# Mutants of a minibinder against a DSBA-like thioredoxin domain-containing protein

The target was a DSBA-like thioredoxin domain-containing protein from Roseobacteraceae.

Target sequence: MTKIIYGHDTLCGWCFGFTPTLDAFCSSHPDVDIEVVPGGLVKGERVGSYSDMAGYIAQAEVKMTQVTGRAIGQPFRDMLQREDAPLSISAPPSHAILQMKALAPERALEFAHVIQDAHFLNGKDLNLAATYDEICDAHGYPKLDTQAIVSATEESPLVADSYNRSASLGIQSYPTILVYSDDNTLLGQIASVYQPEAFRARFDEIVSFKKVSATHTVPS

Starting binder sequence: PDELIEQIKAVDPQKDVDRYEEILAALKNSGNKRLRDLAYLFKMFGGPPQTDAALEFIDRKAQ

This is the structural model for those sequences.
């Protein structure tokens, strides 16, 4: 059974733009096992108010939309303009995803996309317990320990374990898809591919090279 | 250092994603905070056409 690992961060705009491509792939490949691994894009000295980034994000979102076909929502843009804009920090949404991976692993990828959409489309504050309570109620997810979520940092054990694992896997950017064979051999990776057809073609190429290499040895 | 900035400005990630990722990794691993910060901004949003805007933001935050 082919497995992929998705190096992900909730605050990555490119991951938000990638969602339709990955969803299309998953819909056509139900036999491929997918594990989302939060990687910690915004941690340490990167943590800060969203209002500091508003000017850059306003310029950068045009390119993201041109490449991915996805646009951020006006509520997110409005959030960026507030003096009391929320803190940009990856650990709380990472913690939420990691709880969902333990409680309902078959829904963890969907949950990761839902909280990211809540943020980038609807401007929801990912540092608030109410955000997660509302999402879980609306989608029928298990209840989460929201106190652990909203107080999470990169040093919280659950988060730190995931961020260390992401680094040990060699994930250095987001989104990154690592493709593994059924014997856990890394076959290849896919990064910065935001079109469903191109993504599938790259996946097929990676899997096809494994089949050819396994049956074909060329001495040199 | 200025060579890496010129390299990232010149690449189109849609035409050569492998080269773009290579240059991003070089920025991240350069030992230069300004170049690392550029790579992190591009990982969150944006890309080569926004290089000057990203550097302006980075330079403003450093002062």
């Amino acid at each position: 059974m082919t497995k992929i690992i998705y190096g992900h961060d909730t605050l990555c705009g490119w991951c938000f733009g990638f969602t339709p491509t990955l969803d299309a792939f998953c819909s056509s490949h139900p036999d491929v096992d997918i594990e989302v691994v939060p990687g910690g894009l915004v941690k340490g000295e990167r943590v800060g108010s969203y209002s500091d980034m508003a000017g850059y994000i306003a310029q950068a979102e045009v390119k993201m939309t041109q490449v991915t076909g996805r646009a951020i929502g006006q509520p997110f843009r409005d959030m960026l303009q507030r003096e009391d804009a929320p803190l940009s920090i990856s650990a709380p949404p990472s913690h939420a995803i990691l709880q969902m991976k333990a409680l309902a692993p078959e829904r963890a990828l969907e949950f990761a996309h839902v909280i990211q959409d809540a943020h980038f489309l609807n401007g929801k504050d990912l540092n608030l317990a109410a955000t997660y309570d509302e999402i879980c109620d609306a989608h029928g997810y298990p209840k989460l320990d929201t106190q652990a979520i909203v107080s999470a940092t990169e040093e919280s054990p659950l988060v730190a374990d995931s961020y260390n694992r992401s680094a040990s896997l060699g994930i250095q950017s987001y989104p990154t898809i690592l493709v593994y064979s059924d014997d856990n051999t890394l076959l290849g990776q896919i990064a910065s591919v935001y079109q469903p057809e191109a993504f599938r073609a790259r996946f097929d190429e990676i899997v096809s090279f494994k089949k050819v290499s396994a049956t074909h040895t060329v001495p040199s | 250092p200025d060579e890496l900035i010129e390299q990232i400005k010149a690449v189109d990630p849609q035409k050569d994603v492998d080269r773009y990722e290579e240059i991003l990794a070089a920025l991240k691993n350069s030992g230069n905070k300004r170049l690392r910060d550029l790579a992190y901004l591009f990982k969150m949003f944006g890309g080569p056409p926004q290089t000057d805007a990203a550097l302006e933001f980075i330079d403003r935050k450093a002062q």

All structures and effects described here were predicted by computation and have not been verified by measurement.

## G46A

Incorporating G46A was predicted to reduce affinity sharply, so the starting design remained the parent. Binder Gly46, in a loop, had formed a backbone hydrogen bond with target Trp14, whereas the mutant could not be placed reliably on the target. The loop may need a conformation or a close approach that only glycine allows.

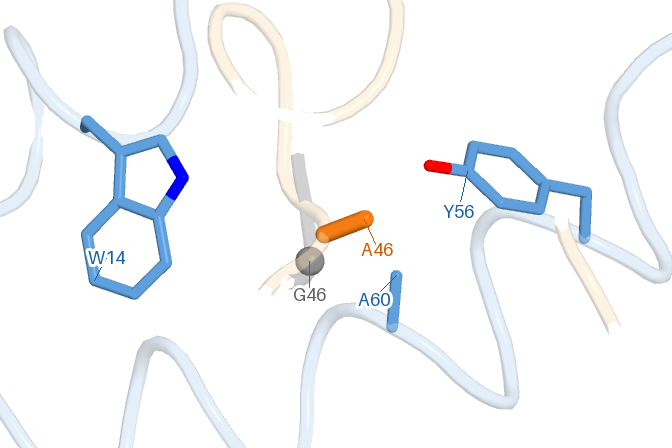
G46A, with the old residue in gray, the new side chain in orange and target Trp14, Tyr56 and Ala60 in blue. Here and below, any dashes link polar atoms that lie close in one sampled model; the text follows the consensus of the predictions, so the two can differ.

## A54G

Computed binding placed A54G far below the parent. Ala54, in binder helix 4, had rested against target Tyr56, and no dependable binding mode emerged without its methyl group. Glycine probably both removed this packing and loosened the helix.

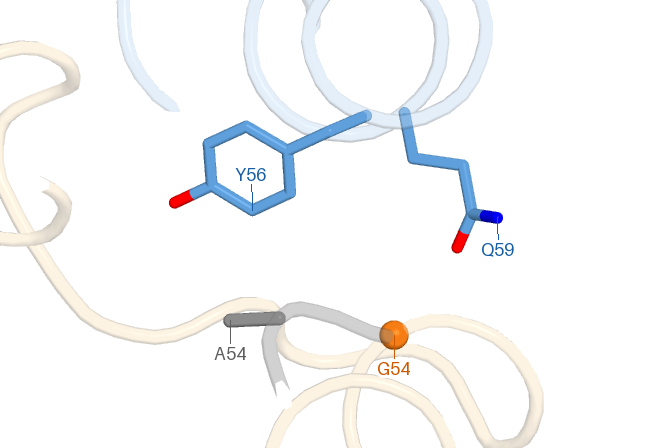
A54G laid onto the parent's pose, with target Tyr56 and Gln59.

## K33R

With K33R, binding was expected to be comparable, and the parent was kept. Arginine at this helix 3 position preserved lysine's salt bridge to target Glu45. Binder Asp37 no longer lay near the like charge of that glutamate, but this brought no evident benefit.

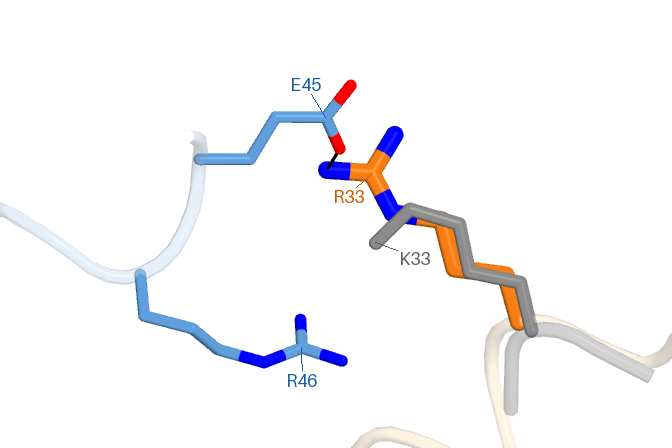
K33R with target Glu45 and Arg46.

## E21T

For E21T, predicted affinity was maintained, and the mutation was not retained. Glu21, in binder helix 2, had hydrogen-bonded to target Ser192, while the shorter threonine made no lasting contact. The salt bridge from binder Lys33 to target Glu45 also disappeared, suggesting that neither interaction contributed much.

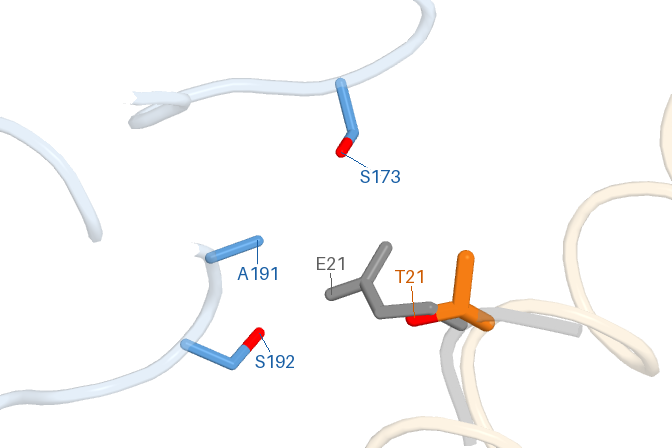
E21T with target Ser173, Ala191 and Ser192.

## K28F

The K28F mutant showed no modelled change from the parent and was set aside. Lys28, in binder helix 2, had only grazed target Gln172, and phenylalanine found no stable partner there.

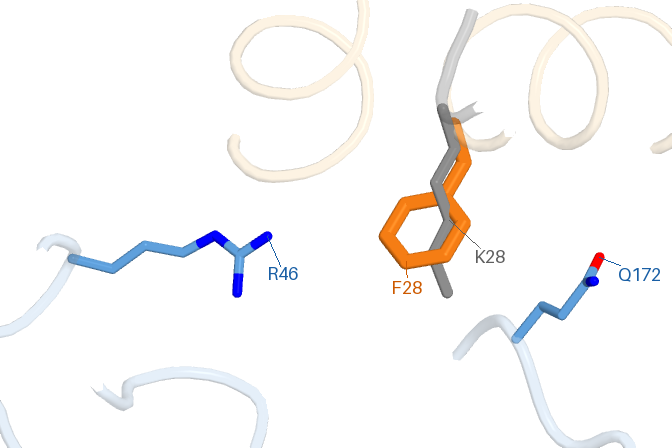
K28F with target Arg46 and Gln172.

## A53P

Introducing A53P was predicted to reduce affinity, and it was dropped. Ala53, in binder helix 4, had lightly brushed target Tyr56 and Gln59, and proline sat more firmly against Gln59. Proline lacks the amide hydrogen used in helical bonding, so a cost to the backbone may have outweighed that contact.

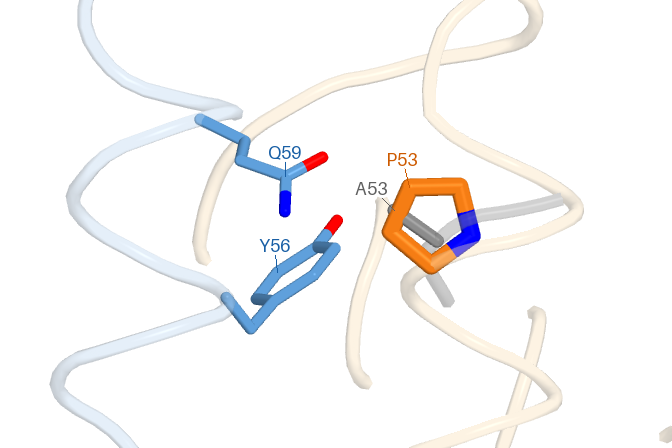
A53P with target Tyr56 and Gln59.

## A54M

The prediction put A54M far below the parent, which was kept. The close fit of binder Ala54 against target Tyr56 gave way to an uncertain placement of the binder. Since glycine had also fared badly, the site seemed to need a methyl group while offering little room for more.

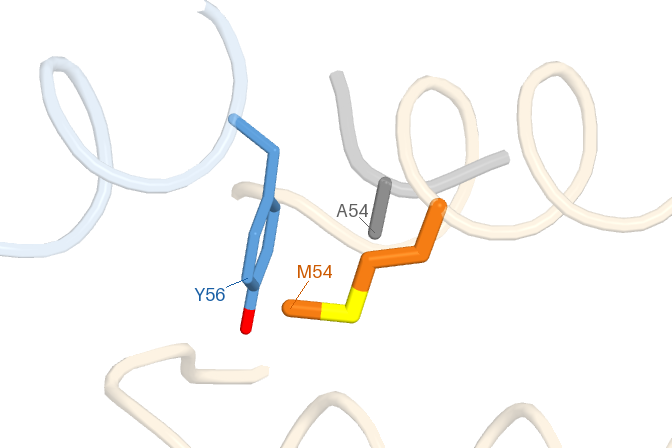
A54M with target Tyr56.

## M44F

With M44F in place, modelled binding was comparable, and methionine was kept. Met44, in binder helix 3, had lain against target Leu41 and Met53 and shared a main-chain hydrogen bond with target Gly13. Phenylalanine preserved these interactions and reached target Leu11, while binder Tyr40 gained contact with target Val42. This hydrophobic site apparently accepted either side chain without rewarding the extra packing.

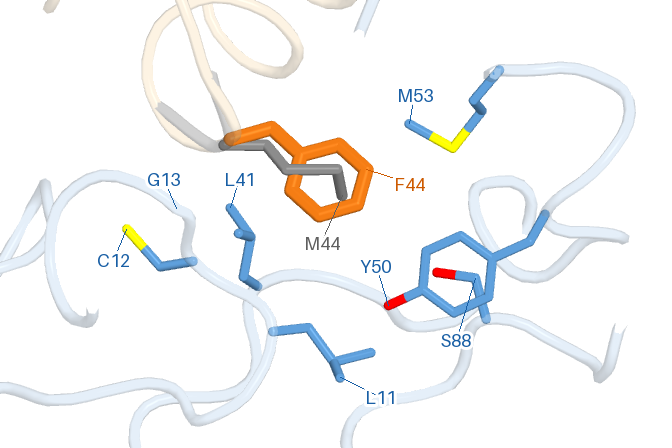
M44F with target residues including Leu11, Gly13, Leu41 and Met53.

## Y40R

For Y40R, predicted affinity worsened greatly, and the mutant was discarded. The ring of Tyr40, in binder helix 3, had leaned on target Arg46, but the mutant had no well-defined bound position. Arginine probably sacrificed the ring's packing while bringing like charges together.

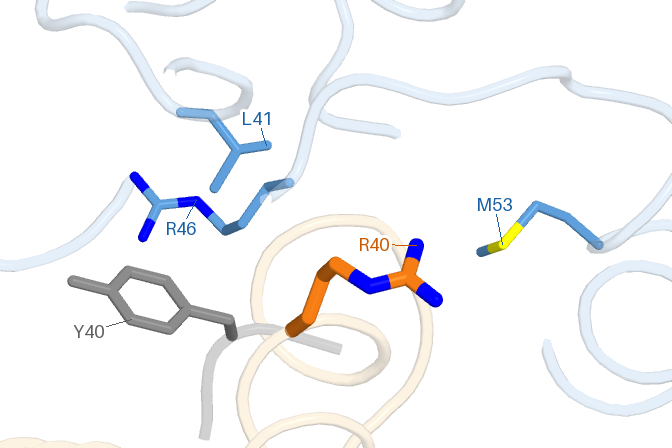
Y40R with target Leu41, Arg46 and Met53.

## V17T

The V17T mutant gave no change in computed binding and was not adopted. Val17, in binder helix 2, had packed against target Ser192, which the similarly shaped but more polar threonine only skimmed. That contact appeared to matter little.

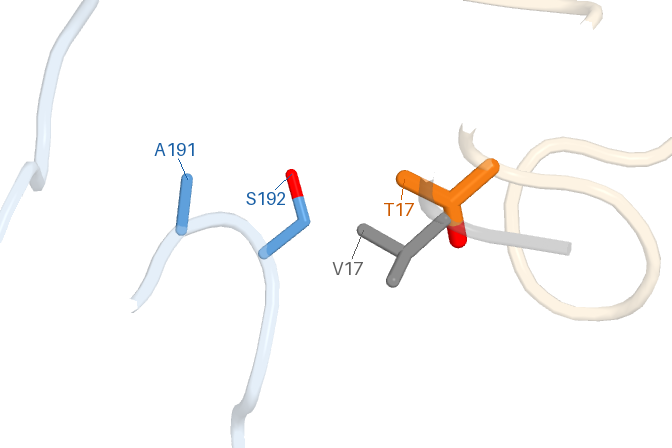
V17T with target Ala191 and Ser192.

## Q50W

Incorporating Q50W was expected to lower affinity, so glutamine stayed. From a binder loop, Gln50 had contacted Gln59 and Ala60 on a target helix, whereas the mutant complex could not be modelled with confidence. The rigid indole may have been too bulky for this surface.

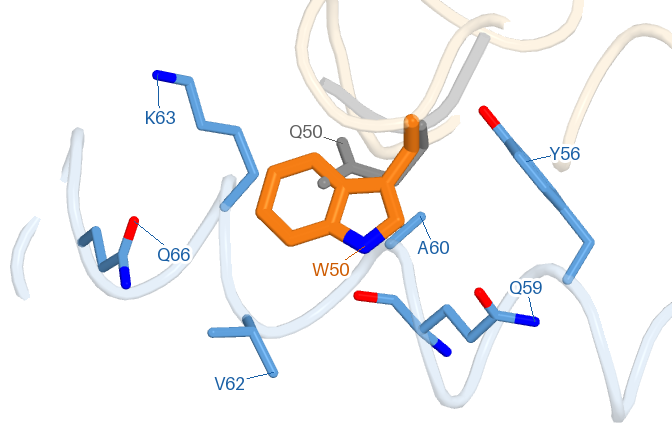
Q50W with target residues including Tyr56, Gln59, Ala60 and Lys63.

## K33M

Modelling placed K33M level with the parent, which again stood. The uncharged methionine gave up the salt bridge to target Glu45, and binder Lys43 lost its packing against target Ser173. Together with K33R, this suggested that a positive charge at binder position 33 was dispensable.

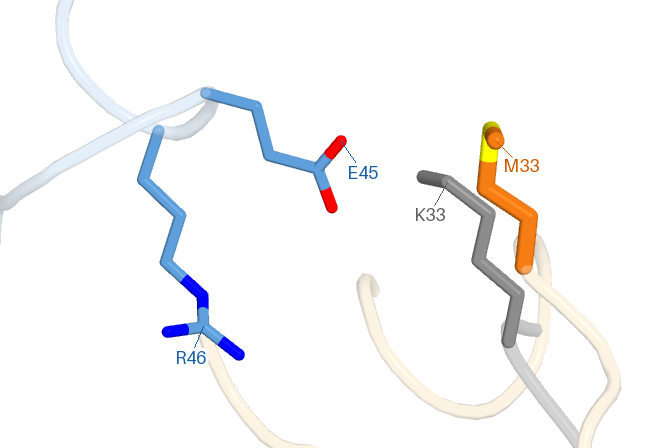
K33M with target Glu45 and Arg46.

## Y40F

With Y40F, binding was predicted to be better, and this mutant became the parent. Where binder Tyr40 had rested on target Arg46, Phe40 also engaged target Leu41 and Val42, although binder Gln50 lost contact with target Gln59. Removing the hydroxyl probably let the ring settle against these nonpolar loop residues. A preference for a hydrophobic ring would also account for the result with arginine.

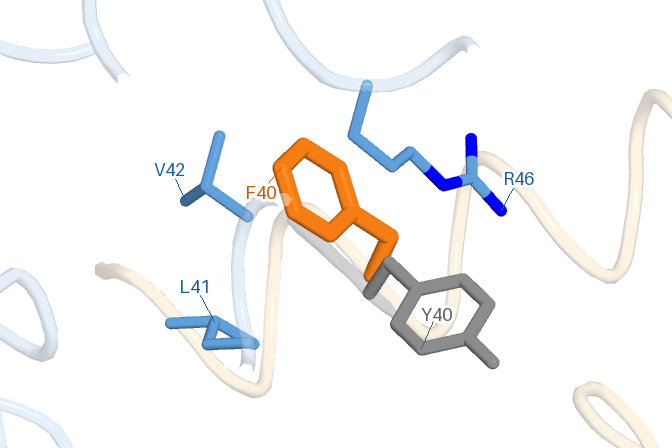
Y40F with target Leu41, Val42 and Arg46.

## F57Q

For F57Q, made on the Y40F parent, computed affinity was maintained, and the mutation was not carried forward. Phe57, in binder helix 4, had lain against target Asp52 and Met53. Glutamine instead hydrogen-bonded to the backbone of Asp52, which may have offset the lost packing.

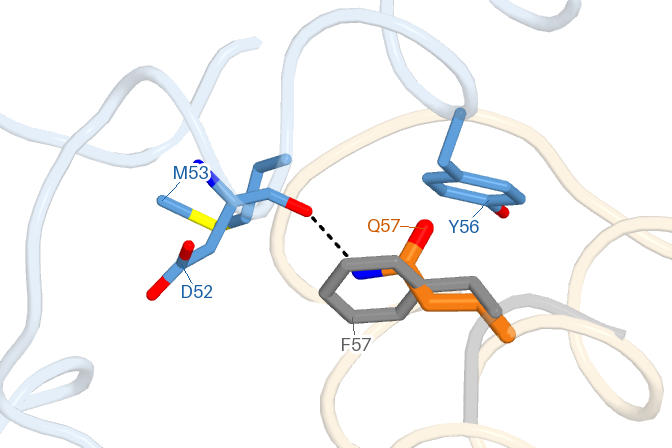
F57Q with target Asp52, Met53 and Tyr56.

## G46L

The G46L mutant was a large predicted regression from the Y40F parent and was dropped. Binder Gly46 had hydrogen-bonded through its backbone to target Trp14, but leucine left no credible bound arrangement. As even alanine had been poorly tolerated, the problem was probably the presence of a side chain at all.

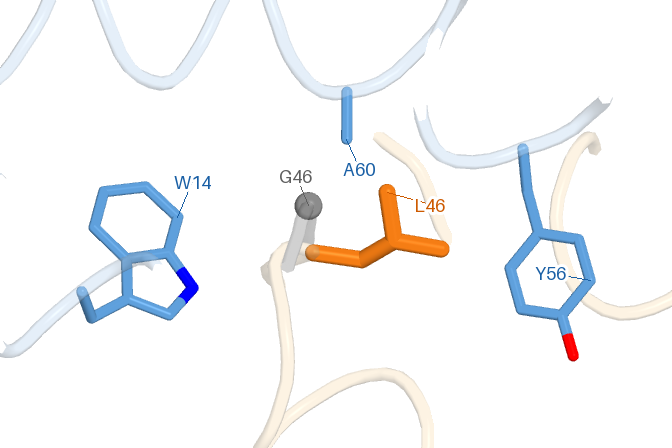
G46L with target Trp14, Tyr56 and Ala60.

## K43I

Adding K43I to the Y40F parent was predicted to boost affinity greatly, and the mutation was kept. Lys43, in binder helix 3, had hydrogen-bonded to the backbone of target Gln172 and touched target Ser173. Isoleucine lost that bond but nestled against target Leu41, Ser173 and Tyr174, while binder Pro49 lost contact with target Lys63. A branched hydrocarbon probably suited the leucine and tyrosine surfaces better than lysine, whose charge is costly to remove from water.

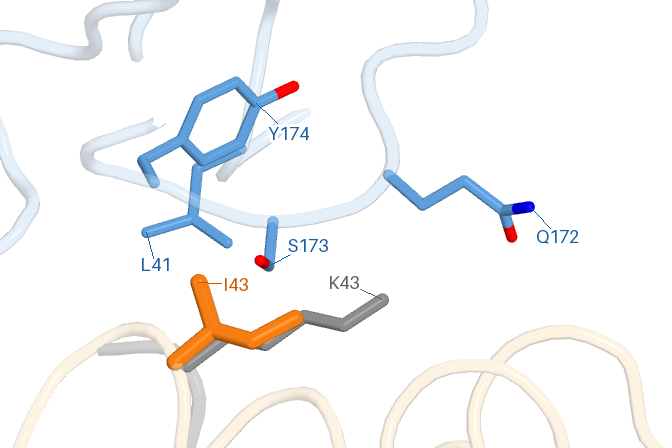
K43I with target Leu41, Gln172, Ser173 and Tyr174.

## Y40F/K43I

The best design was Y40F/K43I, which had a confidently modelled interface and was predicted to bind far better than the starting design.

Final binder sequence: PDELIEQIKAVDPQKDVDRYEEILAALKNSGNKRLRDLAFLFIMFGGPPQTDAALEFIDRKAQ

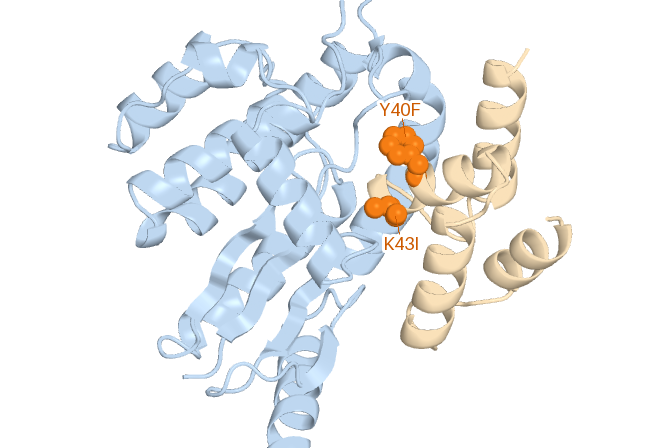
The whole Y40F/K43I complex, with the target in pale blue, the binder in pale orange and the mutated side chains as orange spheres.

The predictions favored a hydrophobic face on binder helix 3, gathered around target Leu41. This meant a nonpolar aromatic ring at position 40, a branched aliphatic side chain at 43, and either methionine or phenylalanine at 44. Main-chain hydrogen bonds tied binder Phe42, Met44 and Gly46 to target Gly13 or Trp14. Binder Phe45 lay against target Gly13, Ile57, Ile72 and Phe120, and binder Asp37 and Lys61 formed salt bridges with target Arg46 and Asp52, respectively, although no mutant tested these residues.

Where the fit appeared tight, the predictions favored glycine at binder position 46 and alanine at 54. Binder positions 17, 21, 28, 33 and 57 tolerated the substitutions tried, without gain. The changes to avoid, on these predictions, were a side chain at 46, shrinking or substantially enlarging Ala54, arginine at 40 beside target Arg46 and, to a lesser degree, tryptophan at 50 or proline at 53.